Heavy and light chain mutations in an antibody Fv against a sponge cystatin

We start with an antibody Fv modelled against a cystatin domain-containing protein from the sponge Amphimedon queenslandica. The heavy chain lies across a helix and the edge of a strand, while the light chain covers the neighbouring sheet and loops. Every structure and every change in binding here is a prediction, not a measurement.

The target: MEPTIPGEFVKERPADDGIQKIADKVKVAVEEQSGRKFTEFKAIAFRSQVVAGVNYIIKVCVGHGKNDYIMLRVFENLDGEVTLTSYELDKKKDDPIEVSD

The starting design: VH: QVQLVQSGAEVKKPGASVKVSCKASGYSSKFYFMHWVRQAPGQGLEWMGRIDPYDDTTKYAPRLQDRVTMTRDTSTSTVYMELSSLRSEDTAVYYCARSTNYLIPGEEDDFYWGQGTTVTVSS VL: DVVMTQSPLSLPVTLGQPASISCKSSQSLLSYLGYNSLNWFQQRPGQSPRRLIYKGSNRDSGVPDRFSGSGSGTDFTLKISRVEAEDVGVYYCMQSLQPPRTFGQGTRLEIK

Here is the predicted structure of the unmutated complex.
């Protein structure tokens, strides 16, 4: 039985409706873990990596301030279930989407 | 209180279709897959498919994909499973069941079954 | 499809004694995130199934602690430490790693 070999992370791309769906699915988990409530939660950009499923890193706009961006790390499995694996608060619009922690 | 209430028993002839409903209450349905699982008399459980009420996307068991359709009505919080071209071997109890469509590592997901709907296919 | 094989298919047990049910999968159920995508269900006579165990070893809410799940990869076990009369029914394992979700054949537990 051969192990799955992960692909490389794809270069940053603008978010689309599919990425917004993934962000929306984990929004409540981010709010609960961070203690924040988000009235704005708009995915603007992402990077992805094919594994046995897909890893996503999603930049989300949560307000109009300079530090009102967050990064979400999300795994989507083969069944379409998503898992919030980590997040970073207080990011800037132009912060690069980094693949390492 | 979470409840999944299914429509009543049905008797159908071979070649007909059946549409079973599952009305959900007590939770926000767009964060949960709705699965359909059937059980023929004296037999085990067979997963038929699921619908994601967030965007109505579906995944069906390959054995049934040509005959099964899952839909929903957001205004009534009801999911439907329609099975066409019925055969006698489709006689079964049909269950809806929900699961979360997201998982938090180390935390319990949620899995909950309806009461079942008996569908009998006979001439 | 992932094939799930249970043994035994029939399990007569003396009241108060332990019971053990095996479930084997045709491929590893270890998810990308490192948990086992294996569930156990109980179906009492005339009732809908009820989940007992998720992610291989975690008891669902309200499940008595006499039920435990163990195993990893392709080999999983459900144990009941002291069988009670209410435990009569059919037990199913199910993989949730990939569609189609698939069940074992079931193990009928009876009090002898």
């Amino acid at each position: 039985m051969e192990p799955t070999i992960p692909g490389e992370f794809v270069k940053e791309r603008p978010a689309d409706d599919g990425i917004q769906k993934i962000a929306d699915k984990v929004k409540v988990a981010v709010e609960e873990q961070s203690g924040r409530k988000f009235t704005e939660f708009k995915a603007i950009a992402f990077r992805s990596q094919v594994v046995a499923g897909v890893n996503y890193i999603i930049k989300v706009c949560v307000g109009h301030g300079k530090n009102d961006y967050i990064m979400l790390r999300v795994f989507e499995n083969l069944d379409g279930e998503v898992t919030l694996t980590s997040y970073e608060l207080d990011k800037k619009k132009d912060d690069p989407i980094e693949v390492s922690d | 209180q979470v409840q999944l209430v299914q429509s009543g028993a049905e008797v159908k002839k071979p070649g007909a279709s059946v549409k079973v409903s599952c009305k959900a209450s007590g939770y926000s349905s767009k964060f949960y897959f709705m699965h359909w699982v059937r059980q023929a008399p004296g037999q085990g459980l067979e997963w038929m498919g699921r619908i994601d009420p967030y965007d109505d996307t579906t995944k069906y068991a390959p054995r049934l994909q040509d005959r099964v359709t899952m839909t929903r009505d957001t205004s009534t919080s009801t999911v439907y499973m329609e099975l066409s071209s019925l055969r006698s071997e489709d006689t079964a109890v049909y269950y809806c069941a929900r699961s979360t469509n997201y998982l938090i590592p180390g935390e319990e997901d949620d899995f909950y079954w309806g009461q079942g709907t008996t569908v009998t296919v006979s001439s | 499809d992932v094939v799930m094989t249970q043994s035994p298919l029939s399990l007569p047990v003396t009241l108060g004694q332990p019971a053990s049910i095996s479930c084997k999968s045709s491929q590893s159920l270890l998810s990308y995130l490192g948990y086992n995508s294996l569930n156990w269900f109980q179906q009492r006579p005339g009732q809908s199934p009820r989940r007992l165990i998720y992610k291989g070893s975690n008891r669902d809410s309200g499940v008595p602690d006499r039920f435990s799940g163990s195993g990893s990869g392709t080999d999983f076990t459900l144990k009941i430490s002291r069988v009670e009369a209410e435990d009569v029914g059919v037990y199913y394992c199910m993989q949730s790693l990939q569609p189609p979700r698939t069940f074992g054949q079931g193990t009928r537990l009876e009090i002898k």

Numbering runs sequentially along each chain. Antibody residues are marked heavy or light, and unmarked residues belong to the target. At the helix, heavy Asp52 and Asp55 pair with Lys21, and heavy Tyr54 hydrogen bonds to Asp24. CDR-H3 joins the strand through backbone hydrogen bonds to Val82. Light Tyr32 rests on Val51 and Phe75, and light Arg101 forms salt bridges with Asp79 and Glu81. Each candidate is compared with its parent, the best design so far.

The first candidate combines heavy Y102W and light P99A, and predicted affinity falls. The tryptophan in CDR-H3 reaches beyond Val82 to Lys25 and Ala29, but the alanine in CDR-L3 only grazes Leu78 and Asp79, where proline sat snugly. That loss may outweigh the larger ring's reach.

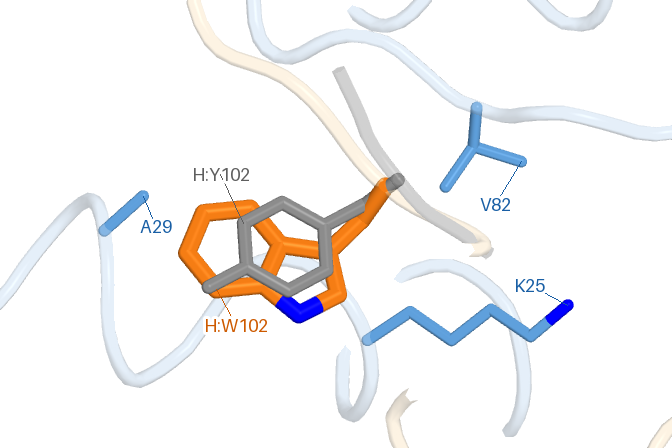
Heavy Y102W beside Lys25, Ala29 and Val82, with the old side chain gray, the new one orange and target residues blue. These views use one predicted model apiece and draw its polar contacts as dashes; only those that persist from model to model count as bonds in the text.

Next, heavy F33I with heavy R50Y is predicted to be strongly deleterious. In the parent, the CDR-H1 phenylalanine lies against Gly80 and Glu81, and the CDR-H2 arginine hydrogen bonds to the Asp79 backbone. The candidate cannot be placed reliably on the target, so we cannot say what replaces these contacts.

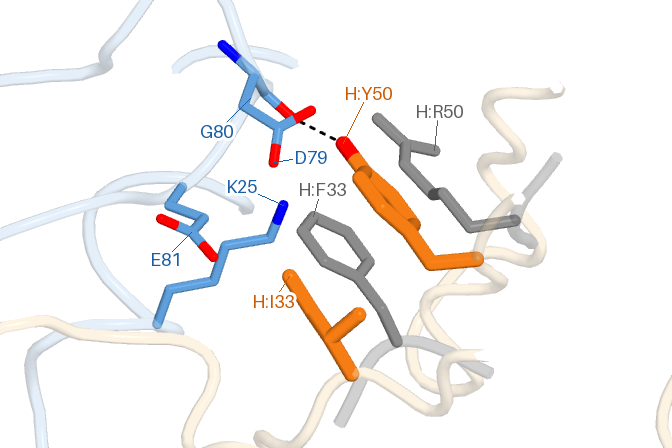
Heavy R50Y and F33I near Asp79, Gly80 and Glu81.

For heavy P105T with light Y32R, the predicted effect is negative. The threonine gives up proline's contact with Thr83. The arginine in CDR-L1 still covers Val51 and Phe75, but trades tyrosine's hydrogen bond to Asn55 for one to the Val51 backbone. A flexible, charged side chain may suit this hydrophobic patch less well.

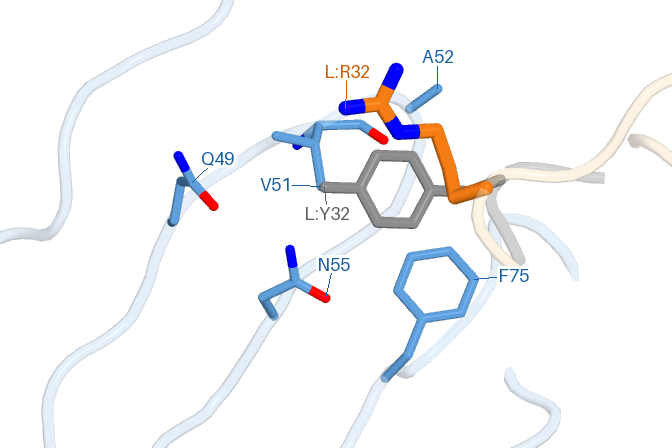
Light Y32R among Val51, Asn55 and Phe75.

Heavy N101I with light P99S is predicted to be neutral. Isoleucine keeps asparagine's contact with Lys25 and its bond to Val82, which needs only backbone atoms. Serine replaces proline's packing against Leu78 and Asp79 with a hydrogen bond to Asp79, perhaps an even trade. Neither mutation is kept.

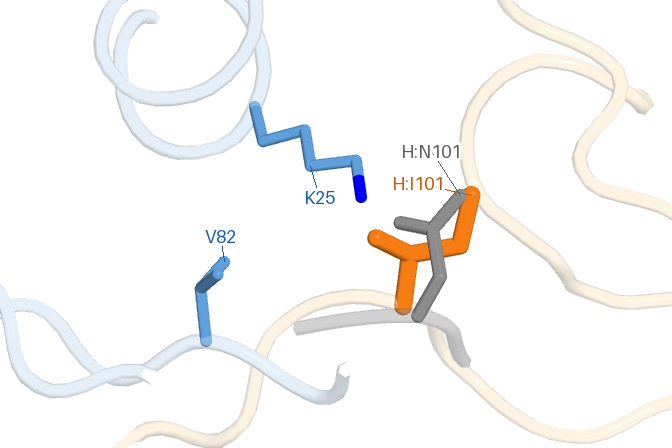
Heavy N101I beside Lys25 and Val82.

With heavy R50H and light Y32T, we expect a weaker binder. Histidine hydrogen bonds to Asp79, whose backbone the arginine held. Threonine stays on Val51 and Phe75 and bonds to the Val51 backbone, but misses Asn55. Again the tyrosine's ring and reach may matter, though the two mutations cannot be separated.

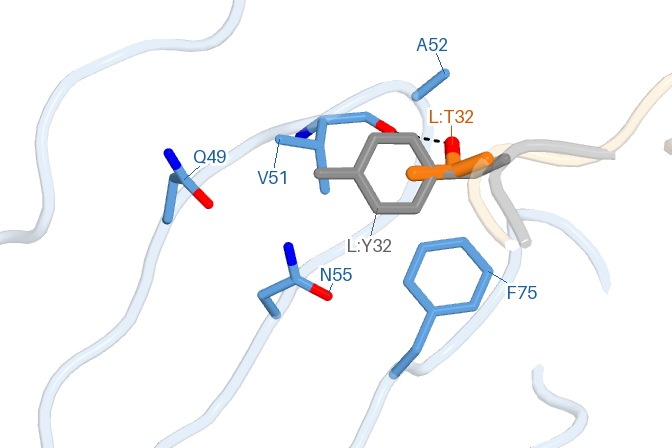
Light Y32T with Val51, Asn55 and Phe75.

Now take heavy Y54F with heavy Y102V: predicted affinity rises. Phenylalanine loses the hydrogen bond to Asp24 but lies along Lys21, Asp24 and Lys25. Valine keeps Val82 and adds Val26, while heavy Leu103 gains a backbone hydrogen bond to Leu84. Valine favors extended backbones, so it may help CDR-H3 pair with the strand. Both mutations pass into the new parent.

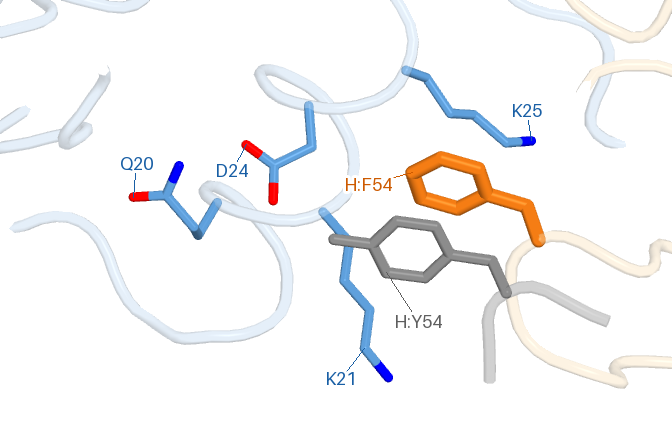
Heavy Y54F beside Lys21, Asp24 and Lys25.

Heavy F31P with heavy N101D is predicted to be deleterious. The aspartate keeps the backbone bond to Val82 and adds a salt bridge to Lys25. In CDR-H1, phenylalanine brushed Asp24, Lys25 and Val28, whereas proline brushes only Lys25. Neighbouring residues lose contacts with Lys21, Val26 and Gln33, suggesting a poorer fit along the helix.

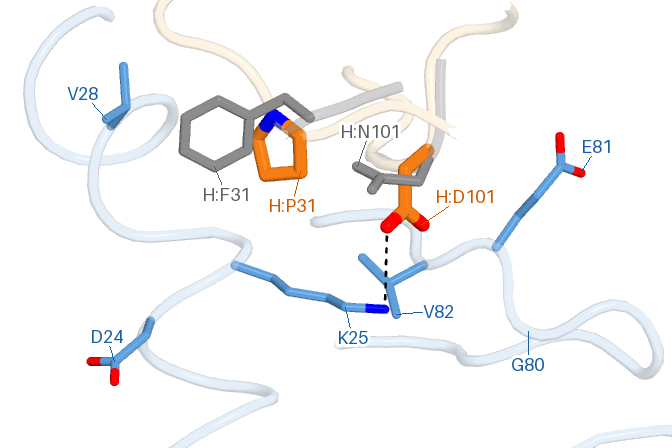
Heavy N101D and F31P with Asp24, Lys25, Val28 and Val82.

With heavy F54Q and heavy T100F, predicted affinity falls sharply. Glutamine retains Lys25 but lets go of Lys21 and Asp24. The new phenylalanine in CDR-H3 only skims Glu81, as threonine did. Plausibly, a ring is removed where it is useful and added where it has little to meet.

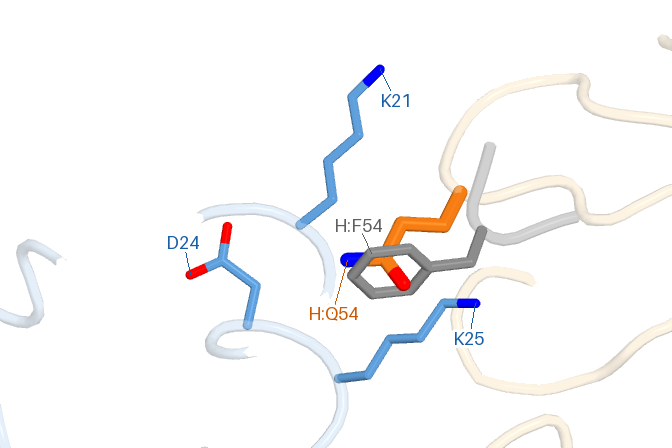
Heavy F54Q facing Lys21, Asp24 and Lys25.

Heavy H35K with heavy L103R has a negative predicted effect. Lysine loses histidine's faint contact with Asp79. Arginine keeps the backbone bonds to Val82 and Leu84, touches Thr83, and turns leucine's packing against Glu81 into a salt bridge. Charges are costly to draw out of water, and this bridge may not repay the cost.

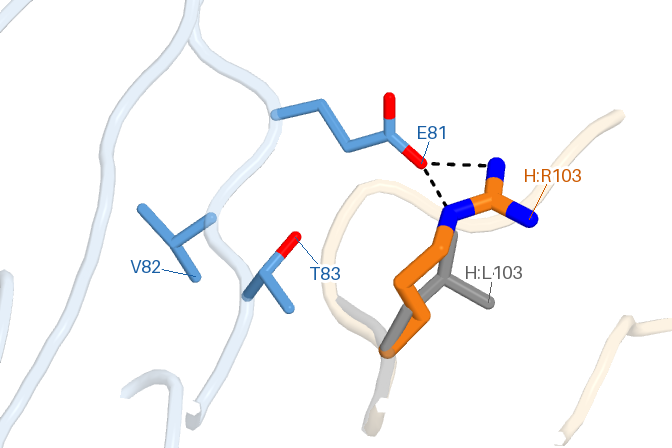
Heavy L103R alongside Glu81, Val82 and Thr83.

The candidate with heavy R50Y and light Y32V is expected to be a weaker binder. The new tyrosine holds the Asp79 backbone but cannot make arginine's salt bridge. Valine covers Val51 and Phe75 but has no hydroxyl for Asn55. Either missing polar contact could contribute.

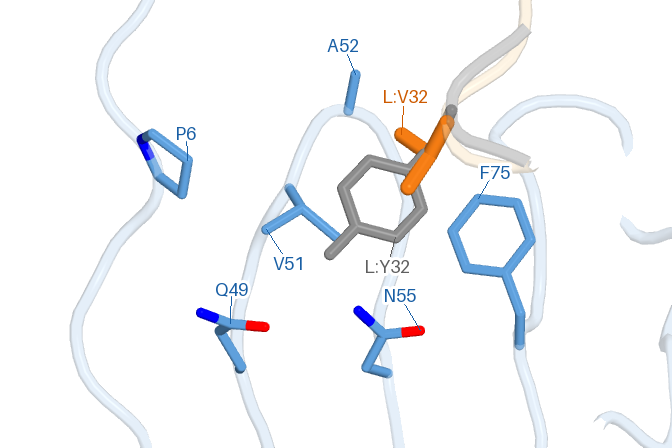
Light Y32V near Val51, Asn55 and Phe75.

For heavy F54I with light R101Y, the predicted effect is strongly negative. Isoleucine keeps only Lys25 from the ring's footprint on the helix, so hydrophobicity alone seems insufficient there. In CDR-L3, tyrosine lies against Asp79 and hydrogen bonds to it and Glu81, but removes a positive charge that probably suits these acids.

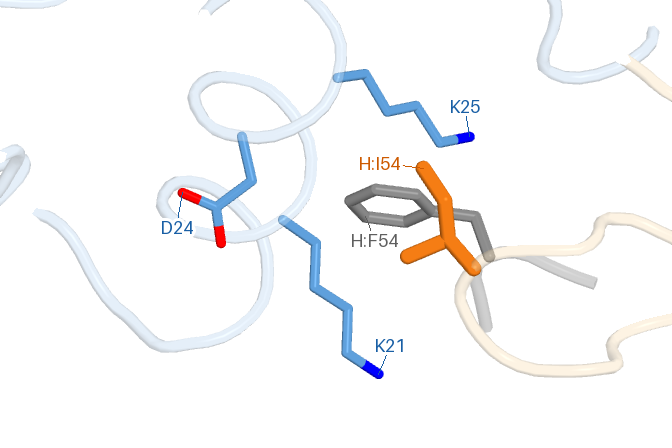
Heavy F54I beside Lys21, Asp24 and Lys25.

Heavy R50E with heavy I104R is expected to give a far weaker binder. The parent's arginine pairs with Asp79, and its isoleucine rests against Gln33 and Leu84. No dependable model of the new complex emerges, so repulsion from Asp79 and an awkward charge beside Leu84 remain conjectures.

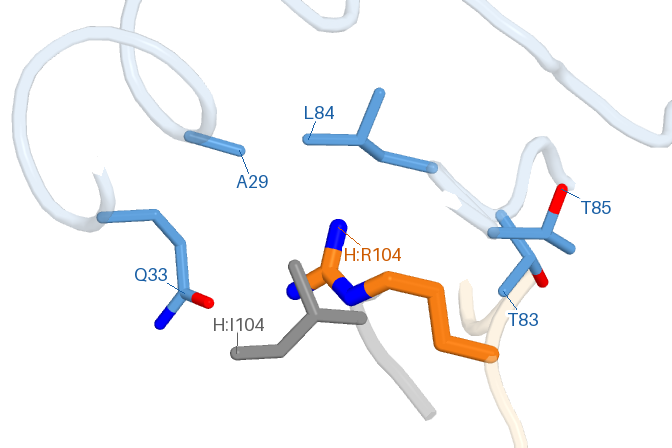
Heavy I104R laid onto the parent's pose, near Ala29, Gln33 and Leu84.

Heavy T100D with light L97Y is predicted to be beneficial. Where leucine in CDR-L3 hardly reached Leu78, tyrosine settles against it and makes a backbone-to-backbone hydrogen bond with Asp79. The aspartate, like threonine, only skims Glu81. Heavy Arg50 loses its bonds to Asp79, so the light chain may be taking over that loop, though neither mutation is tested alone. This candidate becomes the parent.

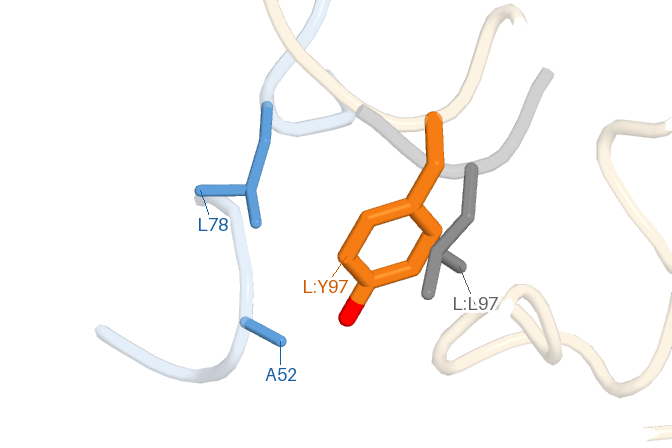
Light L97Y with Ala52 and Leu78.

With the reversion heavy D100T plus heavy D109T, predicted affinity falls. Heavy position 100 remains at the fringe of Glu81, and heavy position 109 has no lasting target contact before or after. CDR-H3 loses two negative charges, but the contacts do not explain the outcome.

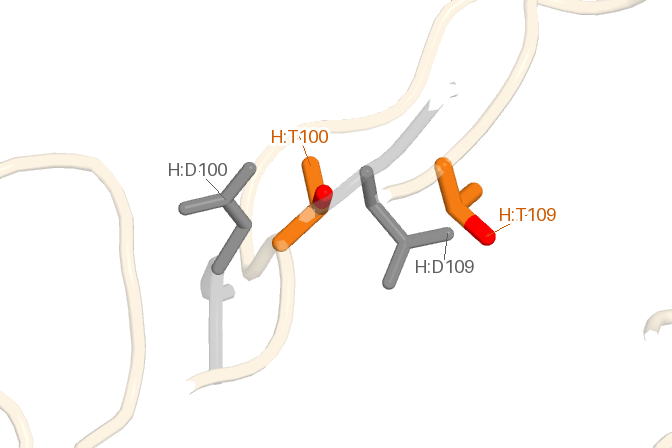
Heavy D100T and D109T, with no target residue close enough to draw.

Heavy F54Y with heavy D109T is predicted to be neutral, and the parent stays. Tyrosine keeps Lys21 and exchanges contact with Lys25 for packing and a hydrogen bond at Asp24, while heavy position 109 still makes no steady contact. Unless the effects cancel, either ring serves, and the previous candidate's loss may owe more to heavy D100T.

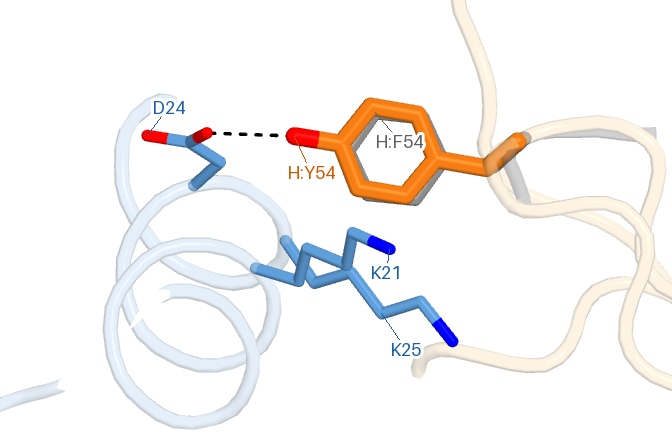
Heavy F54Y near Lys21, Asp24 and Lys25.

The best design therefore carries heavy Y54F, T100D and Y102V with light L97Y. It is expected to be a much stronger binder than the start, and its interface is modelled with confidence.

Its sequence: VH: QVQLVQSGAEVKKPGASVKVSCKASGYSSKFYFMHWVRQAPGQGLEWMGRIDPFDDTTKYAPRLQDRVTMTRDTSTSTVYMELSSLRSEDTAVYYCARSDNVLIPGEEDDFYWGQGTTVTVSS VL: DVVMTQSPLSLPVTLGQPASISCKSSQSLLSYLGYNSLNWFQQRPGQSPRRLIYKGSNRDSGVPDRFSGSGSGTDFTLKISRVEAEDVGVYYCMQSYQPPRTFGQGTRLEIK

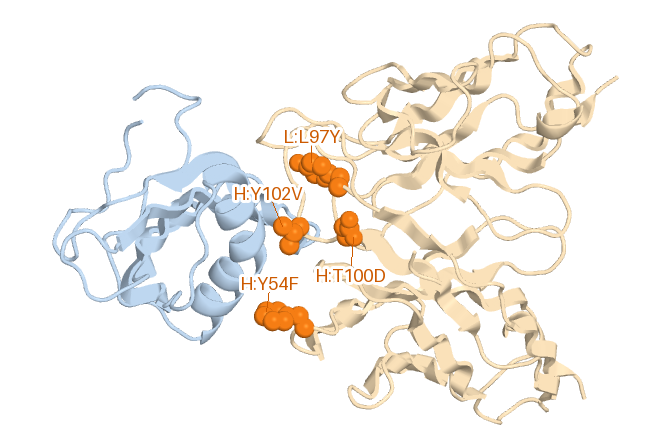
The whole final complex, target pale blue and binder pale orange, with side chains that differ from the start as orange spheres.

So what does this target want? Since the mutations come in pairs, each preference is an inference. At the helix, the predictions favor an aromatic ring at heavy 54, with heavy Asp52 pairing with Lys25. At the strand edge, they favor backbone bonds from heavy 101 and 103 to Val82, with a compact valine at heavy 102, leucine at heavy 103 and, for unclear reasons, aspartate at heavy 100. In the light chain, they favor tyrosine at 32 over Val51 and Phe75, tyrosine at 97 against Leu78, and arginine at 101 facing Asp79 and Glu81.

They disfavor losing the rings at heavy 54 and light 32, and putting arginine in place of the hydrophobic side chains at heavy 103 and 104. Every candidate that replaces heavy Arg50 also fares worse, although its bonds to Asp79 are absent from the final model. And a new salt bridge is no guarantee of higher predicted affinity when existing packing is lost along the way.